Designing a nanobody against a Mesorhizobium HPt domain

How can a binder cover greasy side chains while accommodating the charged and polar groups around them? That is the problem posed by this largely helical site on an HPt domain-containing protein from Mesorhizobium, where leucines and an isoleucine lie among acids, bases and serines.

Target sequence: MDVAQDALDKLLDLIGGDQDSLAELIESFLEESTLLVEQMRRAAESGDRSGLGRAAHTLKSSARDFGANQLSALCAAMEQSCRASMPGGAATEVELIADACDRVSGDLSSRLADLKRGGQPNEHRIGDTTT

Starting nanobody: QVQLVETGGGLVQAGGSLRLSCVASGGTFEDIDAGWFRQAPGKERDFVAGIVSGGGYIYYQDSVKGRFTISRDNAKNTVYLQMNSLKPEDTAVYYCKALVNPDDDDDDVDDVWGRGTLVTVSS

In silico complex, binder last:
Amino acid sequence: MDVAQDALDKLLDLIGGDQDSLAELIESFLEESTLLVEQMRRAAESGDRSGLGRAAHTLKSSARDFGANQLSALCAAMEQSCRASMPGGAATEVELIADACDRVSGDLSSRLADLKRGGQPNEHRIGDTTT
Amino acid sequence: QVQLVETGGGLVQAGGSLRLSCVASGGTFEDIDAGWFRQAPGKERDFVAGIVSGGGYIYYQDSVKGRFTISRDNAKNTVYLQMNSLKPEDTAVYYCKALVNPDDDDDDVDDVWGRGTLVTVSS
Repeated sequence: MDVAQDALDKLLDLIGGDQDSLAELIESFLEESTLLVEQMRRAAESGDRSGLGRAAHTLKSSARDFGANQLSALCAAMEQSCRASMPGGAATEVELIADACDRVSGDLSSRLADLKRGGQPNEHRIGDTTT
Repeated sequence: QVQLVETGGGLVQAGGSLRLSCVASGGTFEDIDAGWFRQAPGKERDFVAGIVSGGGYIYYQDSVKGRFTISRDNAKNTVYLQMNSLKPEDTAVYYCKALVNPDDDDDDVDDVWGRGTLVTVSS
């Protein structure tokens, strides 16, 4: 439930129904989110407040595209906290973000696998394969 | 609560240009994922252009690539569609669509549509 049930269908409409483009957006997220979480970890360790806030902002926006609202909310809270000062407990909050990001990435990886097989998500209507 | 209003439609000769605007009001959002769609007489509503990921990714229907440009001004909550080299087959009602996340619902993304603006391209 970390990616909203119909969020991918709505995103697909805004990109023209192009399954390859949706797969590309998902692939970009899977790669970028890993880099952003690592950037947040390093920023929290080194006391880099502005770097932590920027990485949180970027991940917030990407999560919103996929309707990953819990991840987006955690990133928004981190971004807000970084405006004033280095948040106490930043490393703990980064690990909460990493955990949420892992769940979102799992959901999106399953959808990506389905897209590469050319199928729809599982439905009862199996075998409607008229050519 | 979020409302979209399109302006800029009208009658234009083939080869001409129009710029459509879509202004969002009635809600708080920082960035929007948005797009333009069109409906020709007797046809289904069809995708024209989209702008997503905070403006980092832009998509076009193949038939409008190189002629139409989508852009966004977040400070004004406005999305534009610049339409150049217009053809009679571009004649349609043009609709703006946005995706919004409701404040109180952590599992939903809502579609919001504008009222549409008519573009007529004469040959």

All structures and binding effects described here come from computer prediction, not from experiment. Numbering runs sequentially along each chain, without an antibody numbering scheme. Swaps are always in the binder, and each variant is built from and compared with the reference, the best design so far.

1. What does V52W do in CDR2? The variant ranks far worse. The valine rests against the target's L11, L14 and I15, whereas with tryptophan the complex cannot be placed reliably. The large, rigid indole probably lacks room here, although there is no trustworthy structure to confirm a clash.

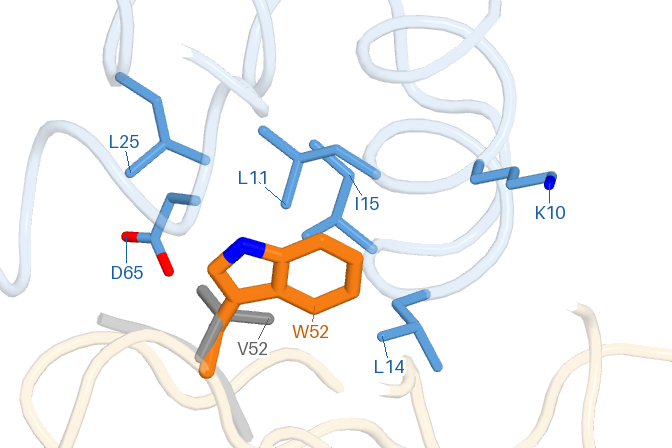
V52W laid onto the earlier pose near target L11, L14 and I15, with the old side chain gray, the new one orange and target residues blue. Dashes in these pictures mark polar contacts in a single prediction; only those that persist from model to model count as bonds in the text.

2. How do D106S and V109L affect CDR3? Predicted affinity stays about level. Serine loses the backbone hydrogen bond that D106 makes to target N69, while binder D107 settles against that residue. Leucine keeps the backbone bond to target K10 but shifts its packing from K10 to R64. Contacts seem to be traded with no net gain.

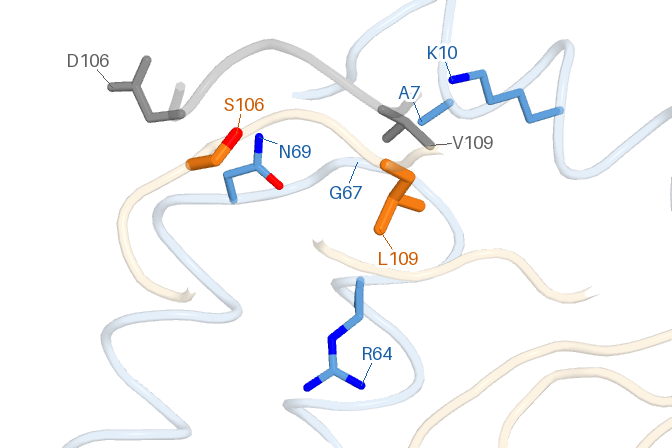
D106S and V109L, shown with target K10, R64 and N69.

3. What follows from S53D in CDR2 together with D106Y in CDR3? The ranking hardly moves. S53's hydrogen bonds to target D65 disappear, as might be expected when one acid faces another, though binder G54 supplies a backbone bond. Tyrosine adds packing against target N69, Q70 and A73, while binder V52 leaves L14 and I15. Gains and losses may cancel.

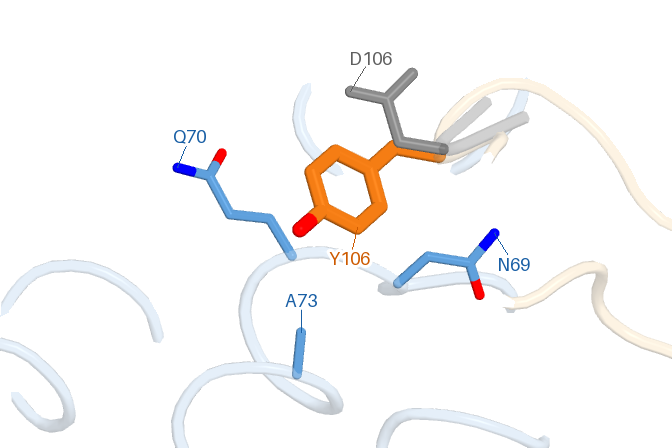
D106Y beside target N69, Q70 and A73.

4. What about D105A and D106F, both in CDR3? By the score, the variant is roughly equal to the reference. D105 has no lasting contact, and alanine only grazes target N69. Phenylalanine leans on target Q70 but gives up the backbone bond to N69. Binder V52 and V109 also lose some packing.

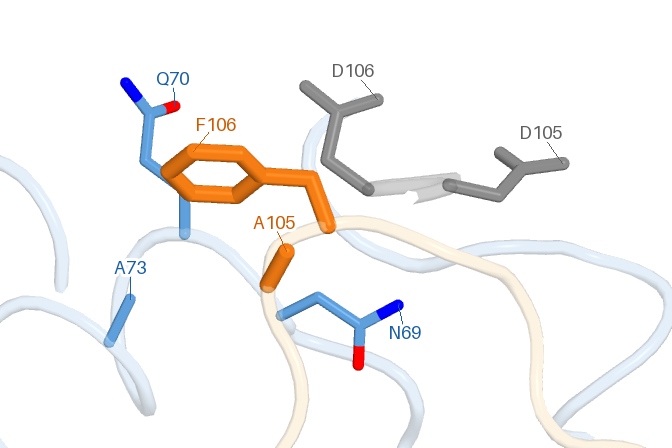
D105A and D106F, shown with target N69, Q70 and A73.

5. Does D107Y in CDR3 make a difference? It is expected to leave affinity much as it is. The aspartate only brushes target A4 and N69, while tyrosine lies against N69, A73 and A76. Other contacts come and go, with binder V52 slipping off target I15. Covering more surface does not by itself improve the prediction.

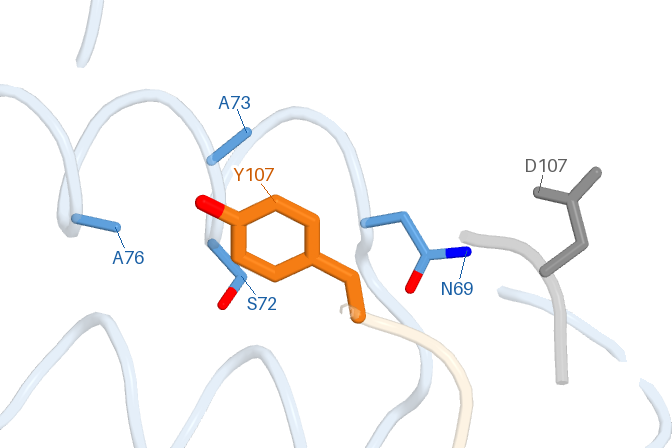
D107Y near target N69, A73 and A76, with the old binder laid onto the new pose.

6. What happens with D33Y in CDR1 and G50F in CDR2? Predicted affinity falls steeply, and no dependable binding pose emerges. Tyrosine removes an acid that sits close to target D65, which in principle relieves repulsion. However, phenylalanine puts a ring where glycine just skims target L14. Crowding is plausible, and either swap could be responsible.

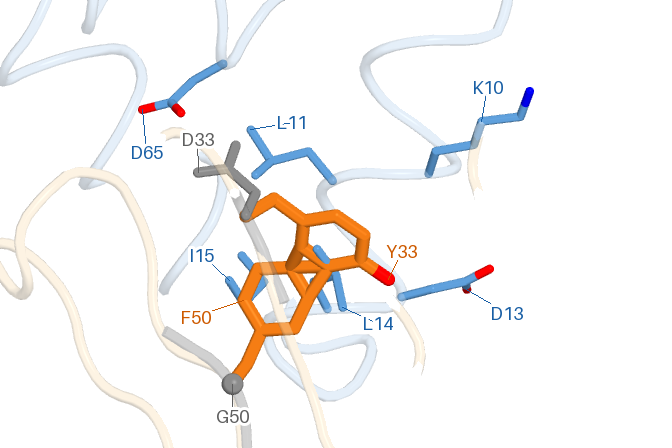
D33Y and G50F laid onto the earlier pose near target L14 and D65.

7. How does CDR2 respond to V52F with Y57L? This variant is far inferior by the score. The reference uses V52 against target L11, L14 and I15, and Y57 against L25, but the variant's placement is too uncertain to interpret. The result echoes V52W and suggests that position 52 cannot house a ring, though Y57L may contribute.

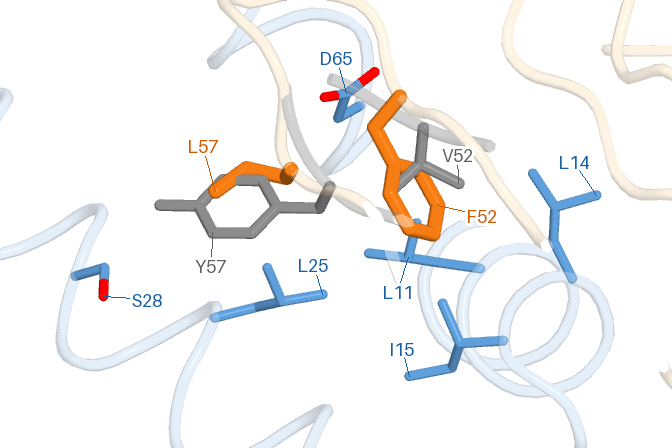
V52F and Y57L, shown with target L11, L14, I15 and L25.

8. What comes of D105N and D107N in CDR3? The design ranks about the same. Both swaps remove charge while preserving shape. Position 105 still finds no regular partner, and N107 goes from a glancing touch to packing and a backbone bond with target N69. Binder S53 loses its backbone bond to target D65. These two charges appear dispensable.

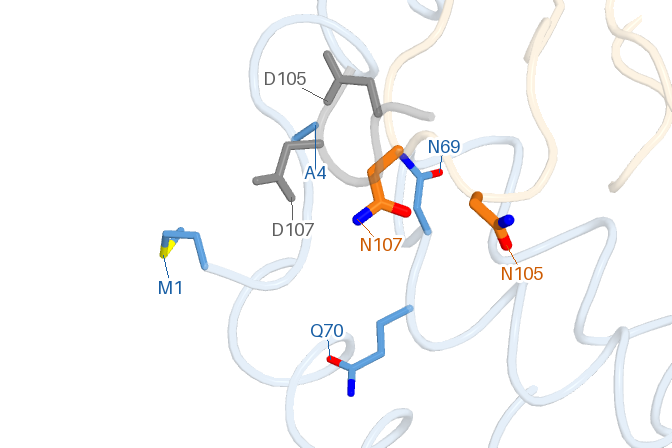
D105N and D107N, shown with target A4, N69 and Q70.

9. Where do E30Q in CDR1 and Y57I in CDR2 lead? They are expected to reduce affinity greatly. Glutamine loses the glutamate's faint contact with target R64, isoleucine meets target L25 as tyrosine does, and binder V52 leaves I15. Lost charge attraction or a poorer fit at 57 could matter, but these small contact changes do not explain so large a drop.

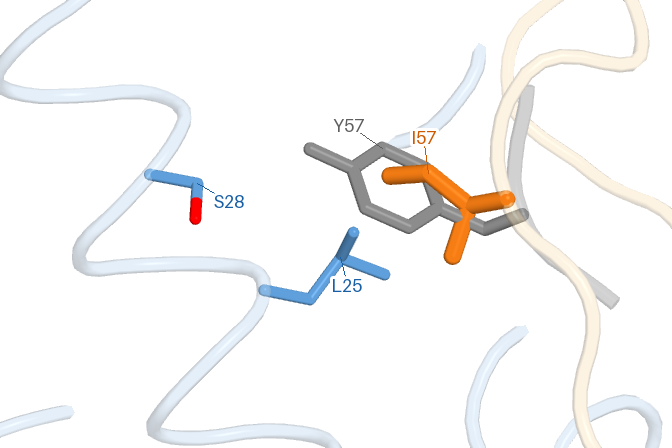
Y57I beside target L25 and S28.

10. What is the effect of I32Q and D33P in CDR1? Predicted affinity rises, and this variant becomes the reference. Position 32 goes from no consistent contact to a light touch on target R64. Proline replaces the acid near target D65 and nestles against R64 and D65, while binder D108 gains a backbone bond to N69. Relief of repulsion by a compact, neutral residue is a likely reason, though the swaps are not tested separately.

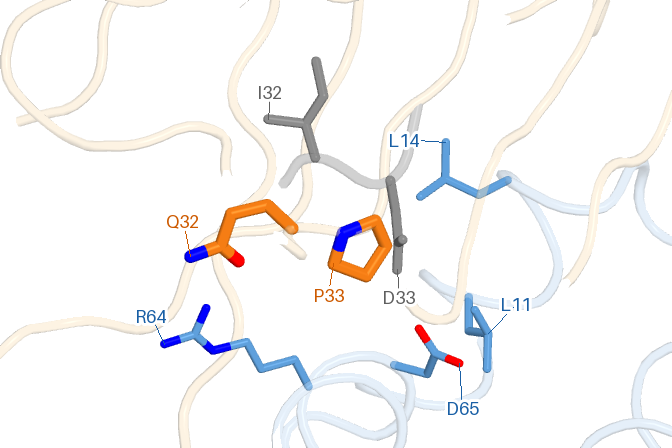
I32Q and D33P, shown with target L14, R64 and D65.

11. How does Y59H fare in CDR2? It ranks worse than the new reference. Tyrosine lies against target I15 and S21. Histidine keeps I15 but meets D18 instead of S21, which binder Y57 picks up. The smaller, more polar ring probably covers this edge of the hydrophobic patch less well, so tyrosine stays.

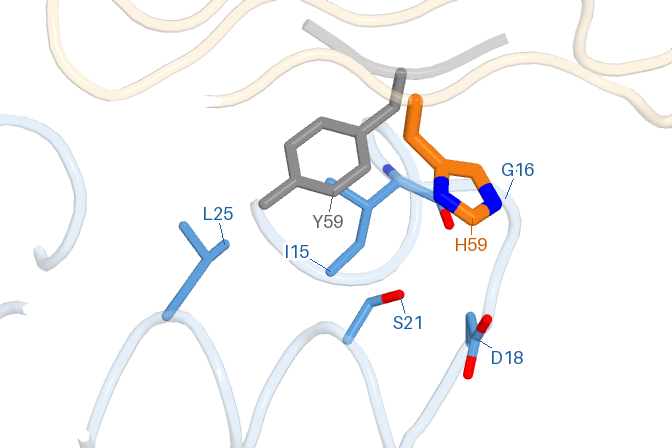
Y59H near target I15, D18 and S21.

12. What do G54V in CDR2 and D107F in CDR3 bring? The pair is superior by the score and is carried forward. Glycine merely grazes target S61, whereas valine fits among L25, S28, F29, S62, D65 and F66 and forms a backbone bond to D65. Binder F107, like the aspartate, touches the target only lightly, and binder S53 loses a hydrogen bond to D65. Filling a partly hydrophobic pocket with valine looks like the main gain, but no variant isolates it.

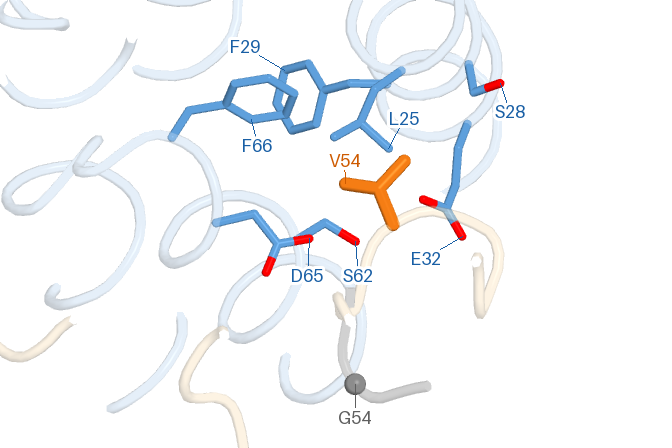
G54V among target L25, F29, D65 and F66, with the old binder laid onto the new pose.

13. What does Y57R change in CDR2? It is expected to enhance affinity and joins the reference. Arginine preserves tyrosine's contact with target L25 and its hydrogen bond to S28, while binder D103 and D106 gain bonds around N69 and Q70. A long side chain with a polar tip suits this mixed surface. Positive charge may also help near the target's acids, although no salt bridge appears.

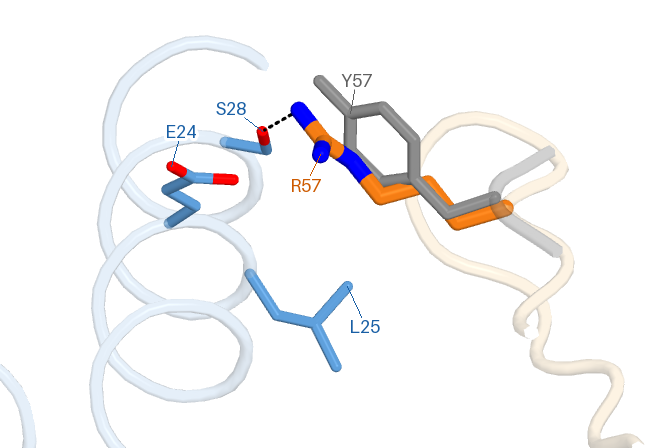
Y57R beside target E24, L25 and S28.

14. What results from S53G in CDR2 with F107L in CDR3? Predicted affinity falls. Glycine keeps the backbone bond to target D65 but loses serine's contact with S61. In the current reference, F107 lies against target V3, A4, A7 and G67 and bonds to the G67 backbone, while leucine rests only on D2. Packing on target L11 and L14 also thins. Either smaller side chain could be loosening the fit.

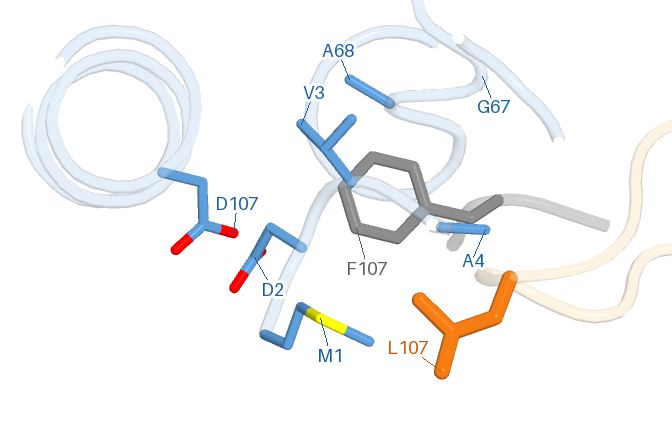
F107L near target D2, V3, A4 and G67.

15. How do G50I and V54Q play out in CDR2? The variant ranks far worse, with no credible arrangement of the complex. Isoleucine adds bulk where glycine lies close to target L14, and glutamine replaces the pocket-filling valine with a longer, polar group. Both are plausible liabilities. Both variants that enlarge G50 fare badly, but each carries a second swap.

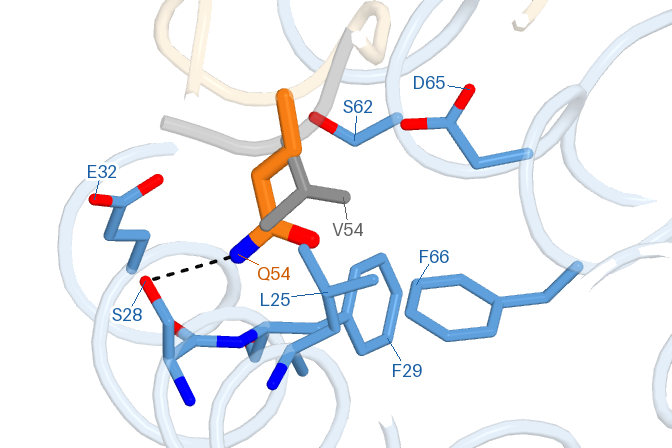
V54Q among target L25, F29, D65 and F66.

The best design overall is variant 13, which carries I32Q, D33P, G54V, Y57R and D107F. It ranks far better than the start, and its interface is predicted with confidence.

Final nanobody: QVQLVETGGGLVQAGGSLRLSCVASGGTFEDQPAGWFRQAPGKERDFVAGIVSVGGRIYYQDSVKGRFTISRDNAKNTVYLQMNSLKPEDTAVYYCKALVNPDDDDFDVDDVWGRGTLVTVSS

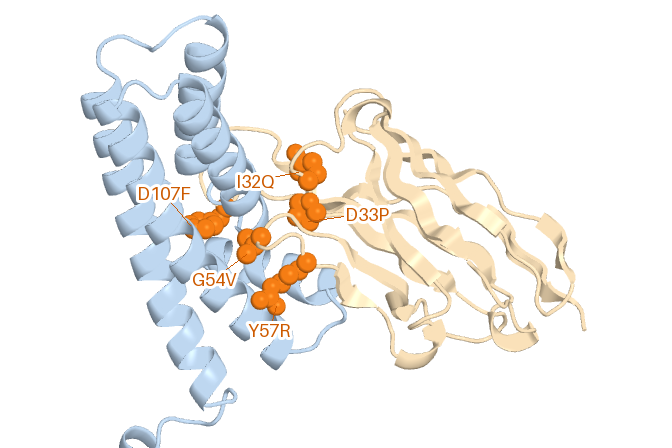
The final complex, with the target pale blue, the binder pale orange and side chains that differ from the start as orange spheres.

So what does this target want from a binder? The predictions favor close hydrophobic cover of target L11, L14 and I15, supplied by framework F37 and F47 along with P33, Y59 and L99. They favor compact, nonpolar side chains at binder positions 52 and 54, with V54 reaching target L25, F29 and F66. Opposite target D65, they prefer a neutral residue at 33 and backbone bonds from 53 and 54.

Around that core, the favored design has arginine at 57 spanning target L25 and S28, and binder E30 and D31 forming salt bridges with target K60. CDR3 hydrogen-bonds to target N69 and lays F107 against the first helix, though positions 105 to 107 tolerate several swaps in the starting design.

The predictions argue against rings at 52 and histidine at 59. On the less certain evidence of paired swaps, they also discourage bulk at 50, glutamine at 54, leucine or isoleucine at 57, neutralizing E30, and shrinking S53 and F107 together.